# Side-chain preferences of a minibinder against a DUF4440 protein

The target is a DUF4440 domain-containing protein from Robiginitomaculum sp.

Target sequence: MKFKKQITAALFVAIGYSPIAMADPDHTAGHAHEMTHEANQSDVAKTLRSYATALQANDMKTVESFVAKNGTEFTIFEGKGANIGWADYRDNHLAPELSNPDFKITKYEFTNISETVSSDWASATFAINMDYTYKGEDKTANRRGTAILKRIEGKWILTHLHTS

Starting minibinder sequence: MEEEESLEELARKIKDPEYRRLAERVARKFDRLERRARRRGSEILPAVRMNAQFFRIIVREGKPDPNVEMLEALDEIVDRLAEVVEEEES

In silico complex, binder last:
């Protein structure tokens, strides 16, 4: 009943921590390569881009149409932070950040999307490019993203996001 | 159904010994956590099951070896889910 409160102690730390300096050239997810540019135009890639576009626009109704909203079916890790369940992420991470008048996202996009589809499941890796302003200063954050999706009634639905 | 290969059976087929040890550890963690979450009626059982199914896909599709970054992510996921079940017991 009151289980979700104790996970959130460090959830609001993400913006100032940038481990981009970790060199990982050997583990670039390019082994399958972008064998076809059409893979980046797939229904999975369209879903991921639409999620990012909706988030950039603070269009939460549209964002929620792409995620597993029930109970704890959605999980998201951002750095050392974790949210179990969409409502936990929305209410304890997104809402506080997006209501902060000092903080405004000006670009949020997923690029270089590489996905693997198997039956009703998909995974993807991608670059996350974020521009924002904080207290009047322009900032940029570039991270790697990983997603897990499940096809439910003909639609790809996010069940997990990991940004690092 | 009953024919589905266990997570540990899938993990044992991994050729690289370091990836195999990691995958076997993750498989055991998911099996233990699912049993515990089910016994307790935990709210996160759907999350546990969903990630265990994804683990199965990662190991099955990883030719010649699974994506180690995904295995490490699943290792972190199962540990974080286990923390939630433990806190439910308080």
């Amino acid at each position: 009943m009151k289980f979700k409160k104790q996970i959130t102690a460090a959830l609001f730390v993400a913006i100032g921590y940038s481990p981009i300096a970790m060199a990982d050239p050997d583990h670039t997810a390019g082994h399958a390569h972008e064998m076809t540019h059409e893979a980046n135009q797939s229904d999975v890639a369209k879903t991921l881009r639409s999620y990012a576009t909706a988030l950039q626009a603070n269009d939460m109704k549209t964002v929620e149409s792409f995620v597993a909203k029930n109970g704890t079916e959605f999980t998201i890790f951002e750095g050392k932070g974790a949210n179990i369940g969409w409502a936990d992420y929305r209410d304890n991470h997104l809402a506080p950040e997006l209501s902060n008048p000092d903080f405004k996202i000006t670009k949020y996009e997923f690029t270089n999307i590489s996905e693997t589809v198997s039956s009703d499941w998909a995974s993807a890796t991608f670059a996350i490019n974020m521009d924002y302003t904080y207290k009047g200063e322009d900032k940029t954050a570039n991270r790697r993203g990983t997603a897990i999706l499940k096809r439910i009634e003909g639609k790809w639905i996010l069940t997990h996001l990991h940004t690092s | 159904m009953e024919e589905e290969e266990s997570l540990e059976e899938l993990a044992r087929k991994i050729k690289d010994p370091e990836y195999r040890r990691l995958a076997e550890r993750v498989a055991r963690k998911f099996d233990r956590l699912e049993r515990r979450a089910r016994r307790r009626g935990s709210e996160i059982l759907p999350a546990v099951r969903m990630n265990a199914q994804f683990f199965r896909i990662i190991v099955r599709e990883g030719k010649p070896d699974p994506n180690v970054e995904m295995l490490e992510a699943l290792d972190e996921i199962v540990d974080r889910l286990a923390e939630v079940v433990e806190e439910e017991e308080s």

All structures and outcomes described here are computed predictions, and none has been measured experimentally.

## Helix 4 and the target's strands

The first candidate carries methionine in place of Ile77, on the binder's helix 4, and underperforms the starting design in silico. Isoleucine rests against target Phe77 and His160, whereas the methionine variant cannot be placed reliably on the target. A longer, more flexible side chain may fit poorly beside these rings. The starting design remains the incumbent.

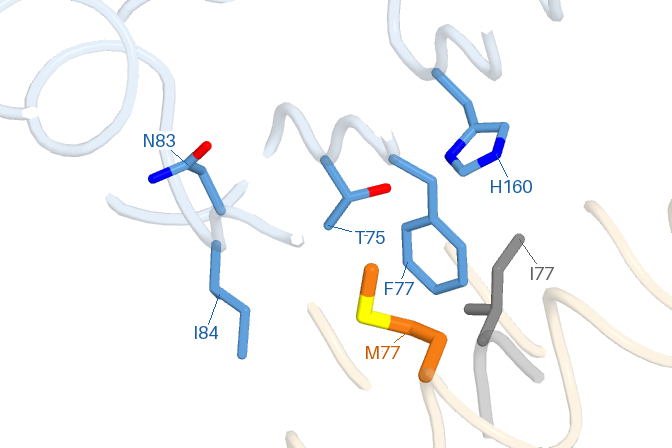
Methionine (orange) in place of Ile77 (gray), with target residues including Phe77 and His160 in blue. Here and below, any dashes link polar atoms that lie close in one sampled model; the text follows the consensus of the predictions, so the two can differ.

With valine in place of Ala73 and glutamate in place of Arg80, both on helix 4, the next candidate outperforms the incumbent and replaces it. Alanine has no stable partner, while valine grazes target Phe77, Thr146, Ile148 and His160. Glutamate gives up arginine's hydrogen bonds to the backbone of target Lys80 and Gly81, but stays against Phe77 and adds Ala82. Either substitution could be responsible.

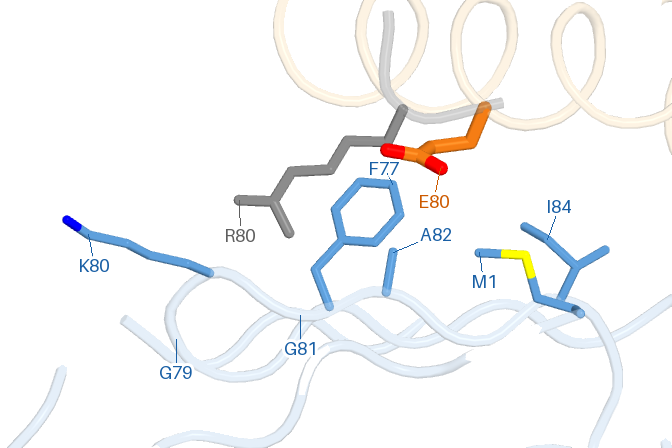
Glutamate in place of Arg80, with target Phe77, Lys80, Gly81 and Ala82.

## Helix 3 around target Trp121

Arginine in place of Phe54, on helix 3, underperforms by a wide margin. Phenylalanine lies against target Trp121, Ser123 and Ile148, and with arginine no dependable arrangement of the complex emerges. The likely cost is putting a charge into a largely nonpolar patch.

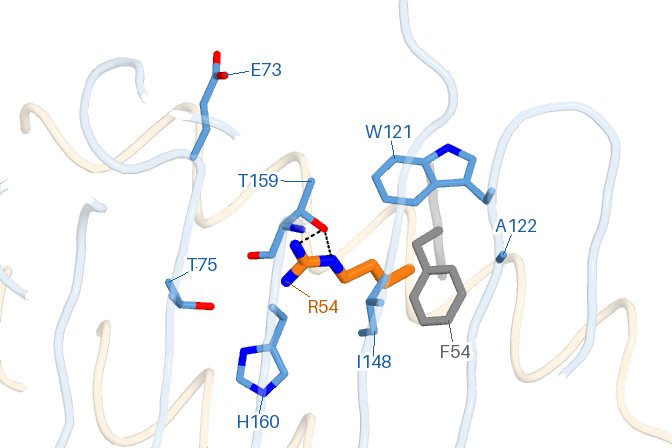
Arginine in place of Phe54, with target Trp121, Ala122 and Ile148.

Glutamate in place of the neighbouring Gln53 outperforms the incumbent and is retained. Both side chains contact target Trp121, but glutamate also hydrogen-bonds to it and forms a salt bridge with target Lys150. Since the two are similar in size, the gain plausibly comes from these polar interactions.

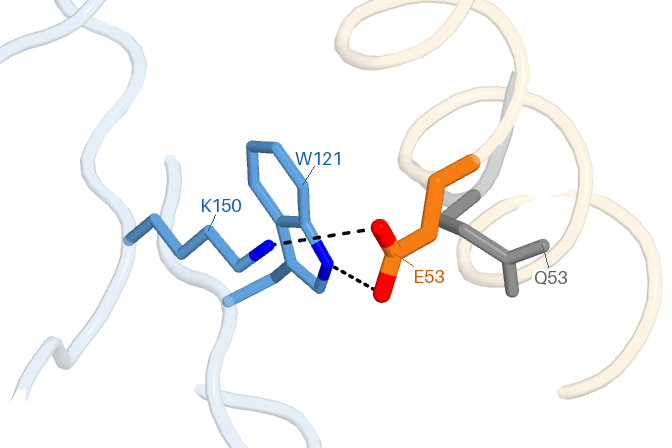
Glutamate in place of Gln53, with target Trp121 and Lys150.

A candidate combining leucine in place of Phe30, asparagine in place of Met50 and valine in place of Ile58 outperforms in silico and becomes the incumbent. Positions 30, on helix 2, and 58, on helix 3, make no lasting target contact before or after. Asn50 keeps methionine's contact with target Trp121, loses those with Glu73 and Thr159, and hydrogen-bonds to Lys150. Binder Glu69 also gains a hydrogen bond to target Thr146. The individual contributions cannot be separated.

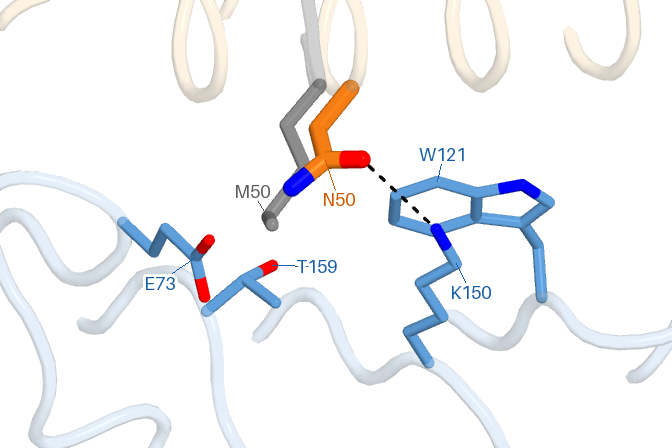
Asparagine in place of Met50, with target Glu73, Trp121, Lys150 and Thr159.

## The two contact helices and the loop before them

Together, arginine in place of Glu43, alanine in place of Ile57 and alanine in place of Met70 outperform the incumbent, and all are carried forward. Loop residue 43 keeps its backbone hydrogen bond to target Thr72 but now leans on target Ile84. Ala57 holds target Trp121 and adds Ser118, while Ala70 only brushes Ser123, where methionine meets both Ser123 and Thr146.

The binder also shifts, perhaps because smaller side chains let it settle differently. Its Ile44 moves from target Thr72 to Ile84, its Phe54 reaches target Ala122, and its Glu61 hydrogen-bonds to the backbone of target Ser119. The hydrogen bonds from binder Asn50 to target Lys150 and from binder Glu53 to target Trp121 disappear.

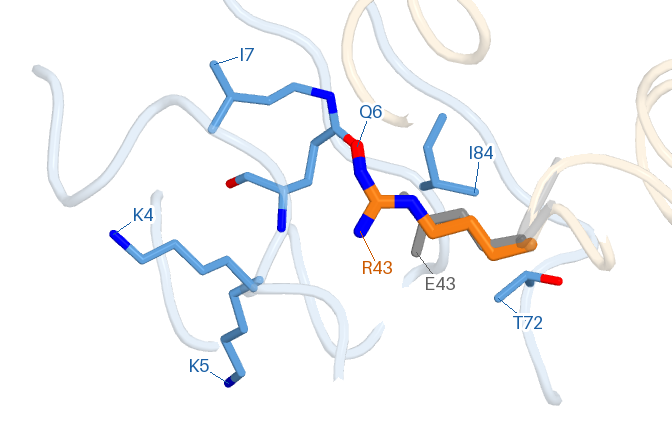
Arginine in place of Glu43, with target Thr72 and Ile84 and the old binder overlaid on the new pose.

Pairing leucine in place of Phe54 with glutamate in place of Ile77 gives a candidate that underperforms severely. Leucine retains target Trp121 and Ile148 but loses Ala122 and Ser123. Glutamate leaves target Ile148 and hydrogen-bonds to His160 and His162, while the binder moves and its Glu80 loses a hydrogen bond to His162. The new polar contacts apparently fail to repay the lost packing, although neither substitution can be blamed alone.

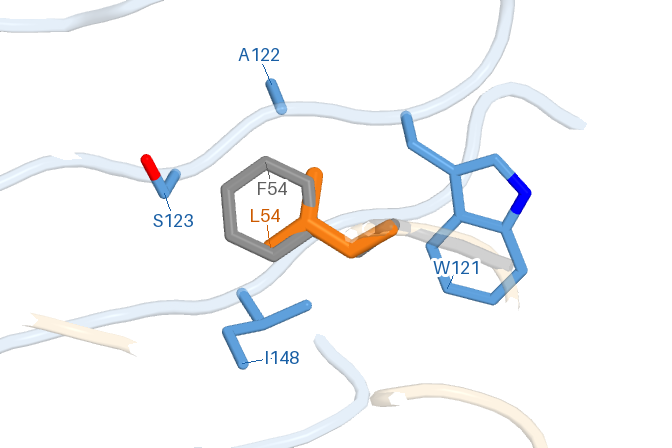
Leucine in place of Phe54, with target Trp121, Ala122, Ser123 and Ile148 and the old binder overlaid on the new pose.

Isoleucine in place of Val73, on helix 4, outperforms the incumbent and is adopted. Valine by now sits against target Thr146 and Ile148, whereas isoleucine contacts only Thr146. The extra carbon may fill space better, but the contacts do not explain the gain.

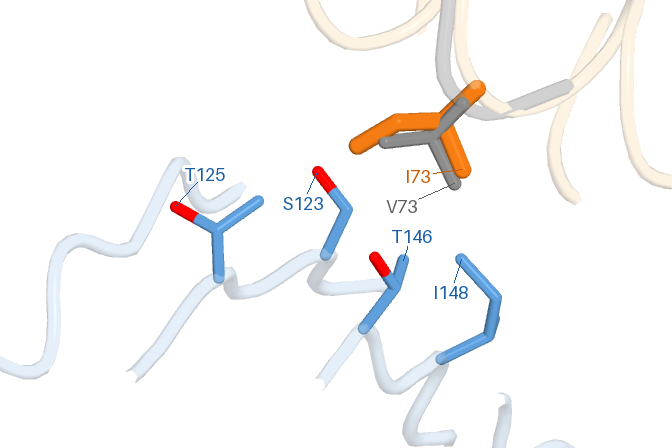
Isoleucine in place of Val73, with target Thr146 and Ile148.

## Target Phe77 and the interface margins

Further along helix 4, aspartate in place of Leu81 underperforms in silico. Leucine lies against target Phe77, which aspartate scarcely reaches. A short, charged side chain is probably a poor partner for this aromatic ring.

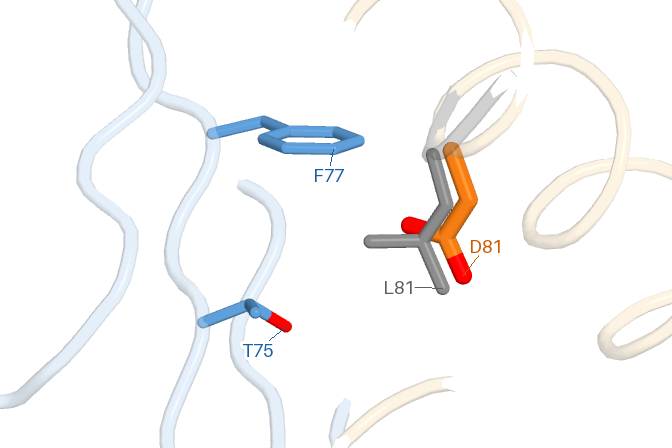
Aspartate in place of Leu81, with target Thr75 and Phe77.

Alanine in place of Asn67, in the loop before helix 4, performs about as well as the incumbent and is not kept. Position 67 loses target Thr116, but binder Pro66 takes up that contact, which may compensate. Target Phe77 exchanges binder Val84 for Ile77, binder Phe54 loses target Ala122, and binder Glu80 loses its hydrogen bond to target His162.

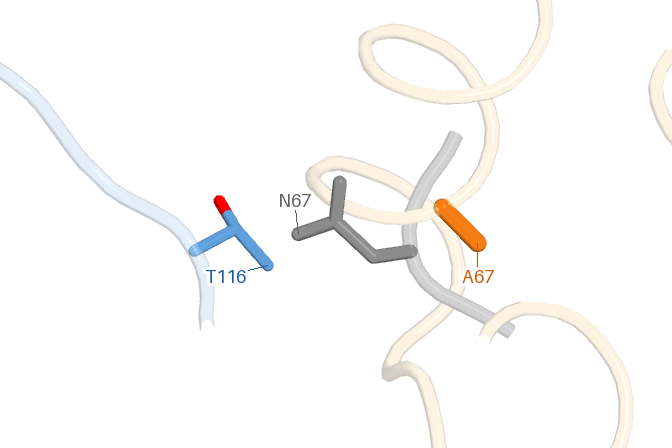
Alanine in place of Asn67, with target Thr116.

The candidate with tryptophan in place of Leu81 underperforms. The larger ring keeps target Phe77 and adds Thr75, yet binder Pro46 parts from target Glu73, and binder Glu80 no longer hydrogen-bonds to target His162. Its bulk may disturb the fit elsewhere.

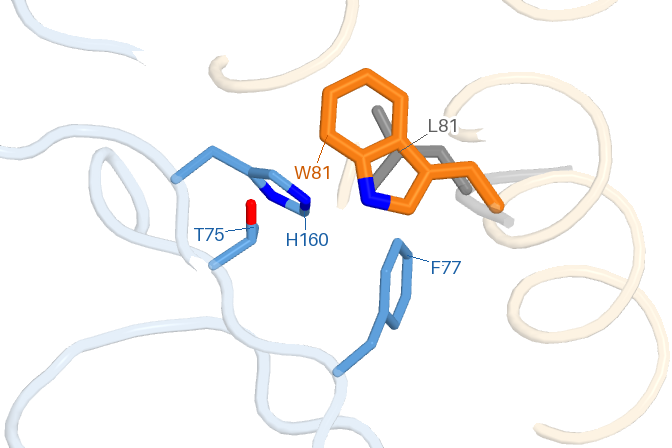
Tryptophan in place of Leu81, with target Thr75, Phe77 and His160.

Valine in place of Ile44, at the start of helix 3, leaves performance essentially unchanged, so isoleucine stays. Both branched side chains touch target Ile84, suggesting that the extra carbon matters little here.

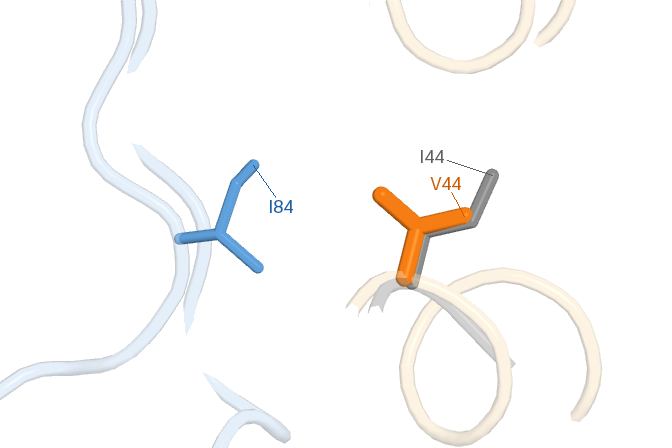
Valine in place of Ile44, with target Ile84.

With arginine in place of Lys13, alanine in place of Ile77 and asparagine in place of Leu81, the candidate roughly matches the incumbent without displacing it. Position 13, on helix 1, has no regular target partner in either form. Ala77 keeps target His160 but loses Ile148, which binder Ile73 picks up, perhaps in compensation. Asn81 only skims target Thr75 and Phe77, so leucine's closer contact with Phe77 appears dispensable in this combination.

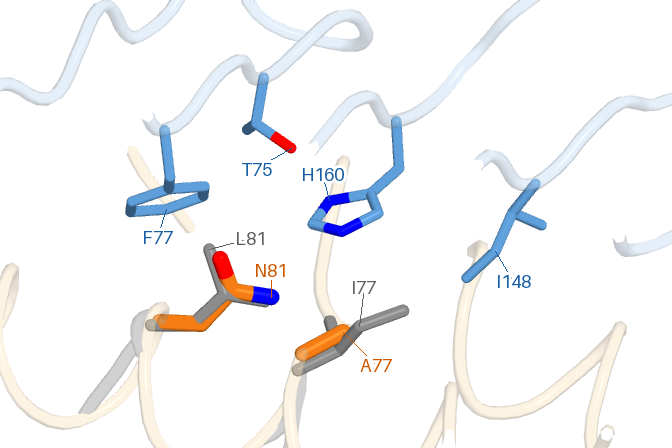
Alanine in place of Ile77 and asparagine in place of Leu81, with target Thr75, Phe77, Ile148 and His160.

## Around the target's Thr72 loop

Glutamine in place of Arg43 is on a par with the incumbent, which stands. The contact with target Ile84 goes, but the backbone hydrogen bond to target Thr72 persists. Glutamate, arginine and glutamine all support this bond, as expected of a main-chain interaction.

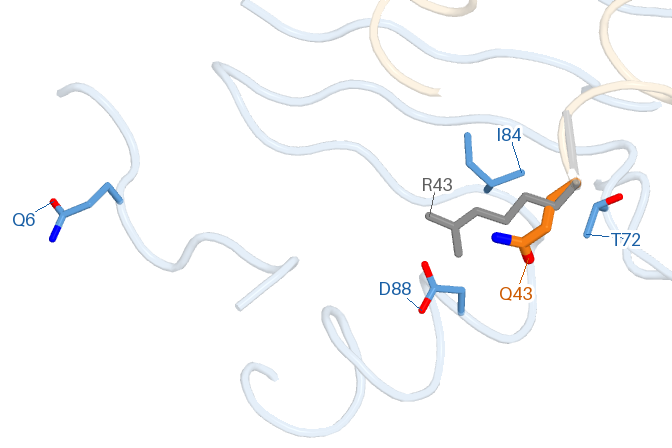
Glutamine in place of Arg43, with target Thr72 and Ile84.

A candidate combining valine in place of Ala47, glutamine in place of Leu81 and glycine in place of Glu88 underperforms heavily. Alanine lightly touches target Thr72, Glu73 and Thr75, whereas valine presses on Glu73, Phe74 and Thr75. Nearby, binder Arg43 and Ile44 gain contacts and Pro46 loses target Glu73. Gln81 still meets target Phe77, and position 88 has no steady partner either way. Crowding at 47, polarity at 81 or glycine weakening helix 4 could each contribute, and the contacts do not settle which.

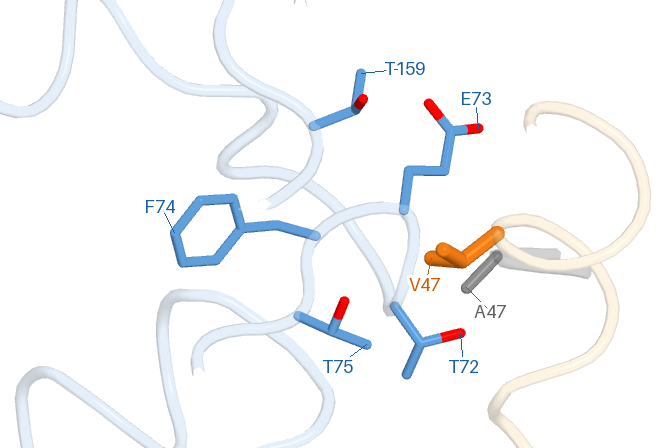
Valine in place of Ala47, with target Thr72, Glu73, Phe74 and Thr75.

Asparagine in place of Pro46, valine in place of Glu53 and lysine in place of Glu69 together greatly underperform in silico. In the incumbent, Pro46 contacts target Glu73, Glu53 engages target Trp121 and Lys150, and Glu69 just reaches target Thr125. The candidate's position on the target is uncertain. Removing the salt bridge to Lys150 is a plausible cause, but it is not isolated here.

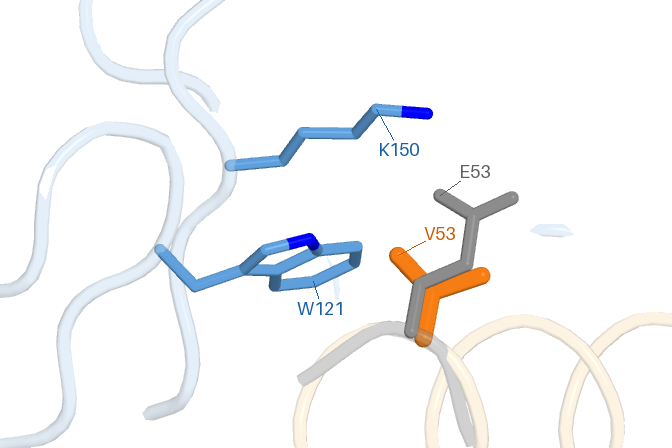
Valine in place of Glu53, with target Trp121 and Lys150.

## The interface as a whole

The best design is the incumbent established by isoleucine in place of Val73. It far outperforms the start in silico, and its interface is predicted with confidence. It differs from the start by Leu30, Arg43, Asn50, Glu53, Ala57, Val58, Ala70, Ile73 and Glu80.

Final sequence: MEEEESLEELARKIKDPEYRRLAERVARKLDRLERRARRRGSRILPAVRNNAEFFRAVVREGKPDPNVEALEILDEIVDELAEVVEEEES

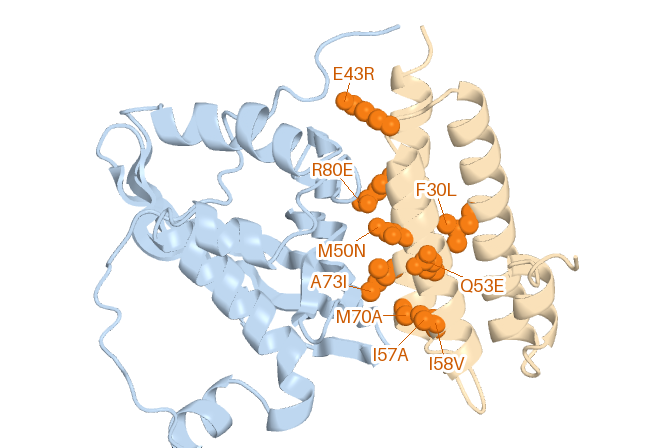
The final complex, with the target pale blue, the binder pale orange and side chains that differ from the start as orange spheres.

The predictions favor two helices laid across the target's strands. On helix 3, they favor phenylalanine at 54 against target Trp121 and Ile148, and glutamate at 53 beside target Lys150. Binder Asn50 and Ala57 also flank Trp121, though each is supported only in combination. On helix 4, they favor isoleucine at 73 against target Thr146, a compact nonpolar residue at 77 by target His160, and a medium-sized, uncharged residue such as leucine at 81 by target Phe77. Binder Glu80 and Glu61 add hydrogen bonds to target His162 and the Ser119 backbone, respectively.

Binder positions 43, 44 and 67 tolerate the modest substitutions tried. The predictions disfavor arginine at 54, methionine at 77, and aspartate or tryptophan at 81. Less certainly, because they appear only in combinations, they also caution against leucine at 54, glutamate at 77, valine at 47 and losing the acid at 53. Additional contacts do not by themselves imply stronger predicted binding.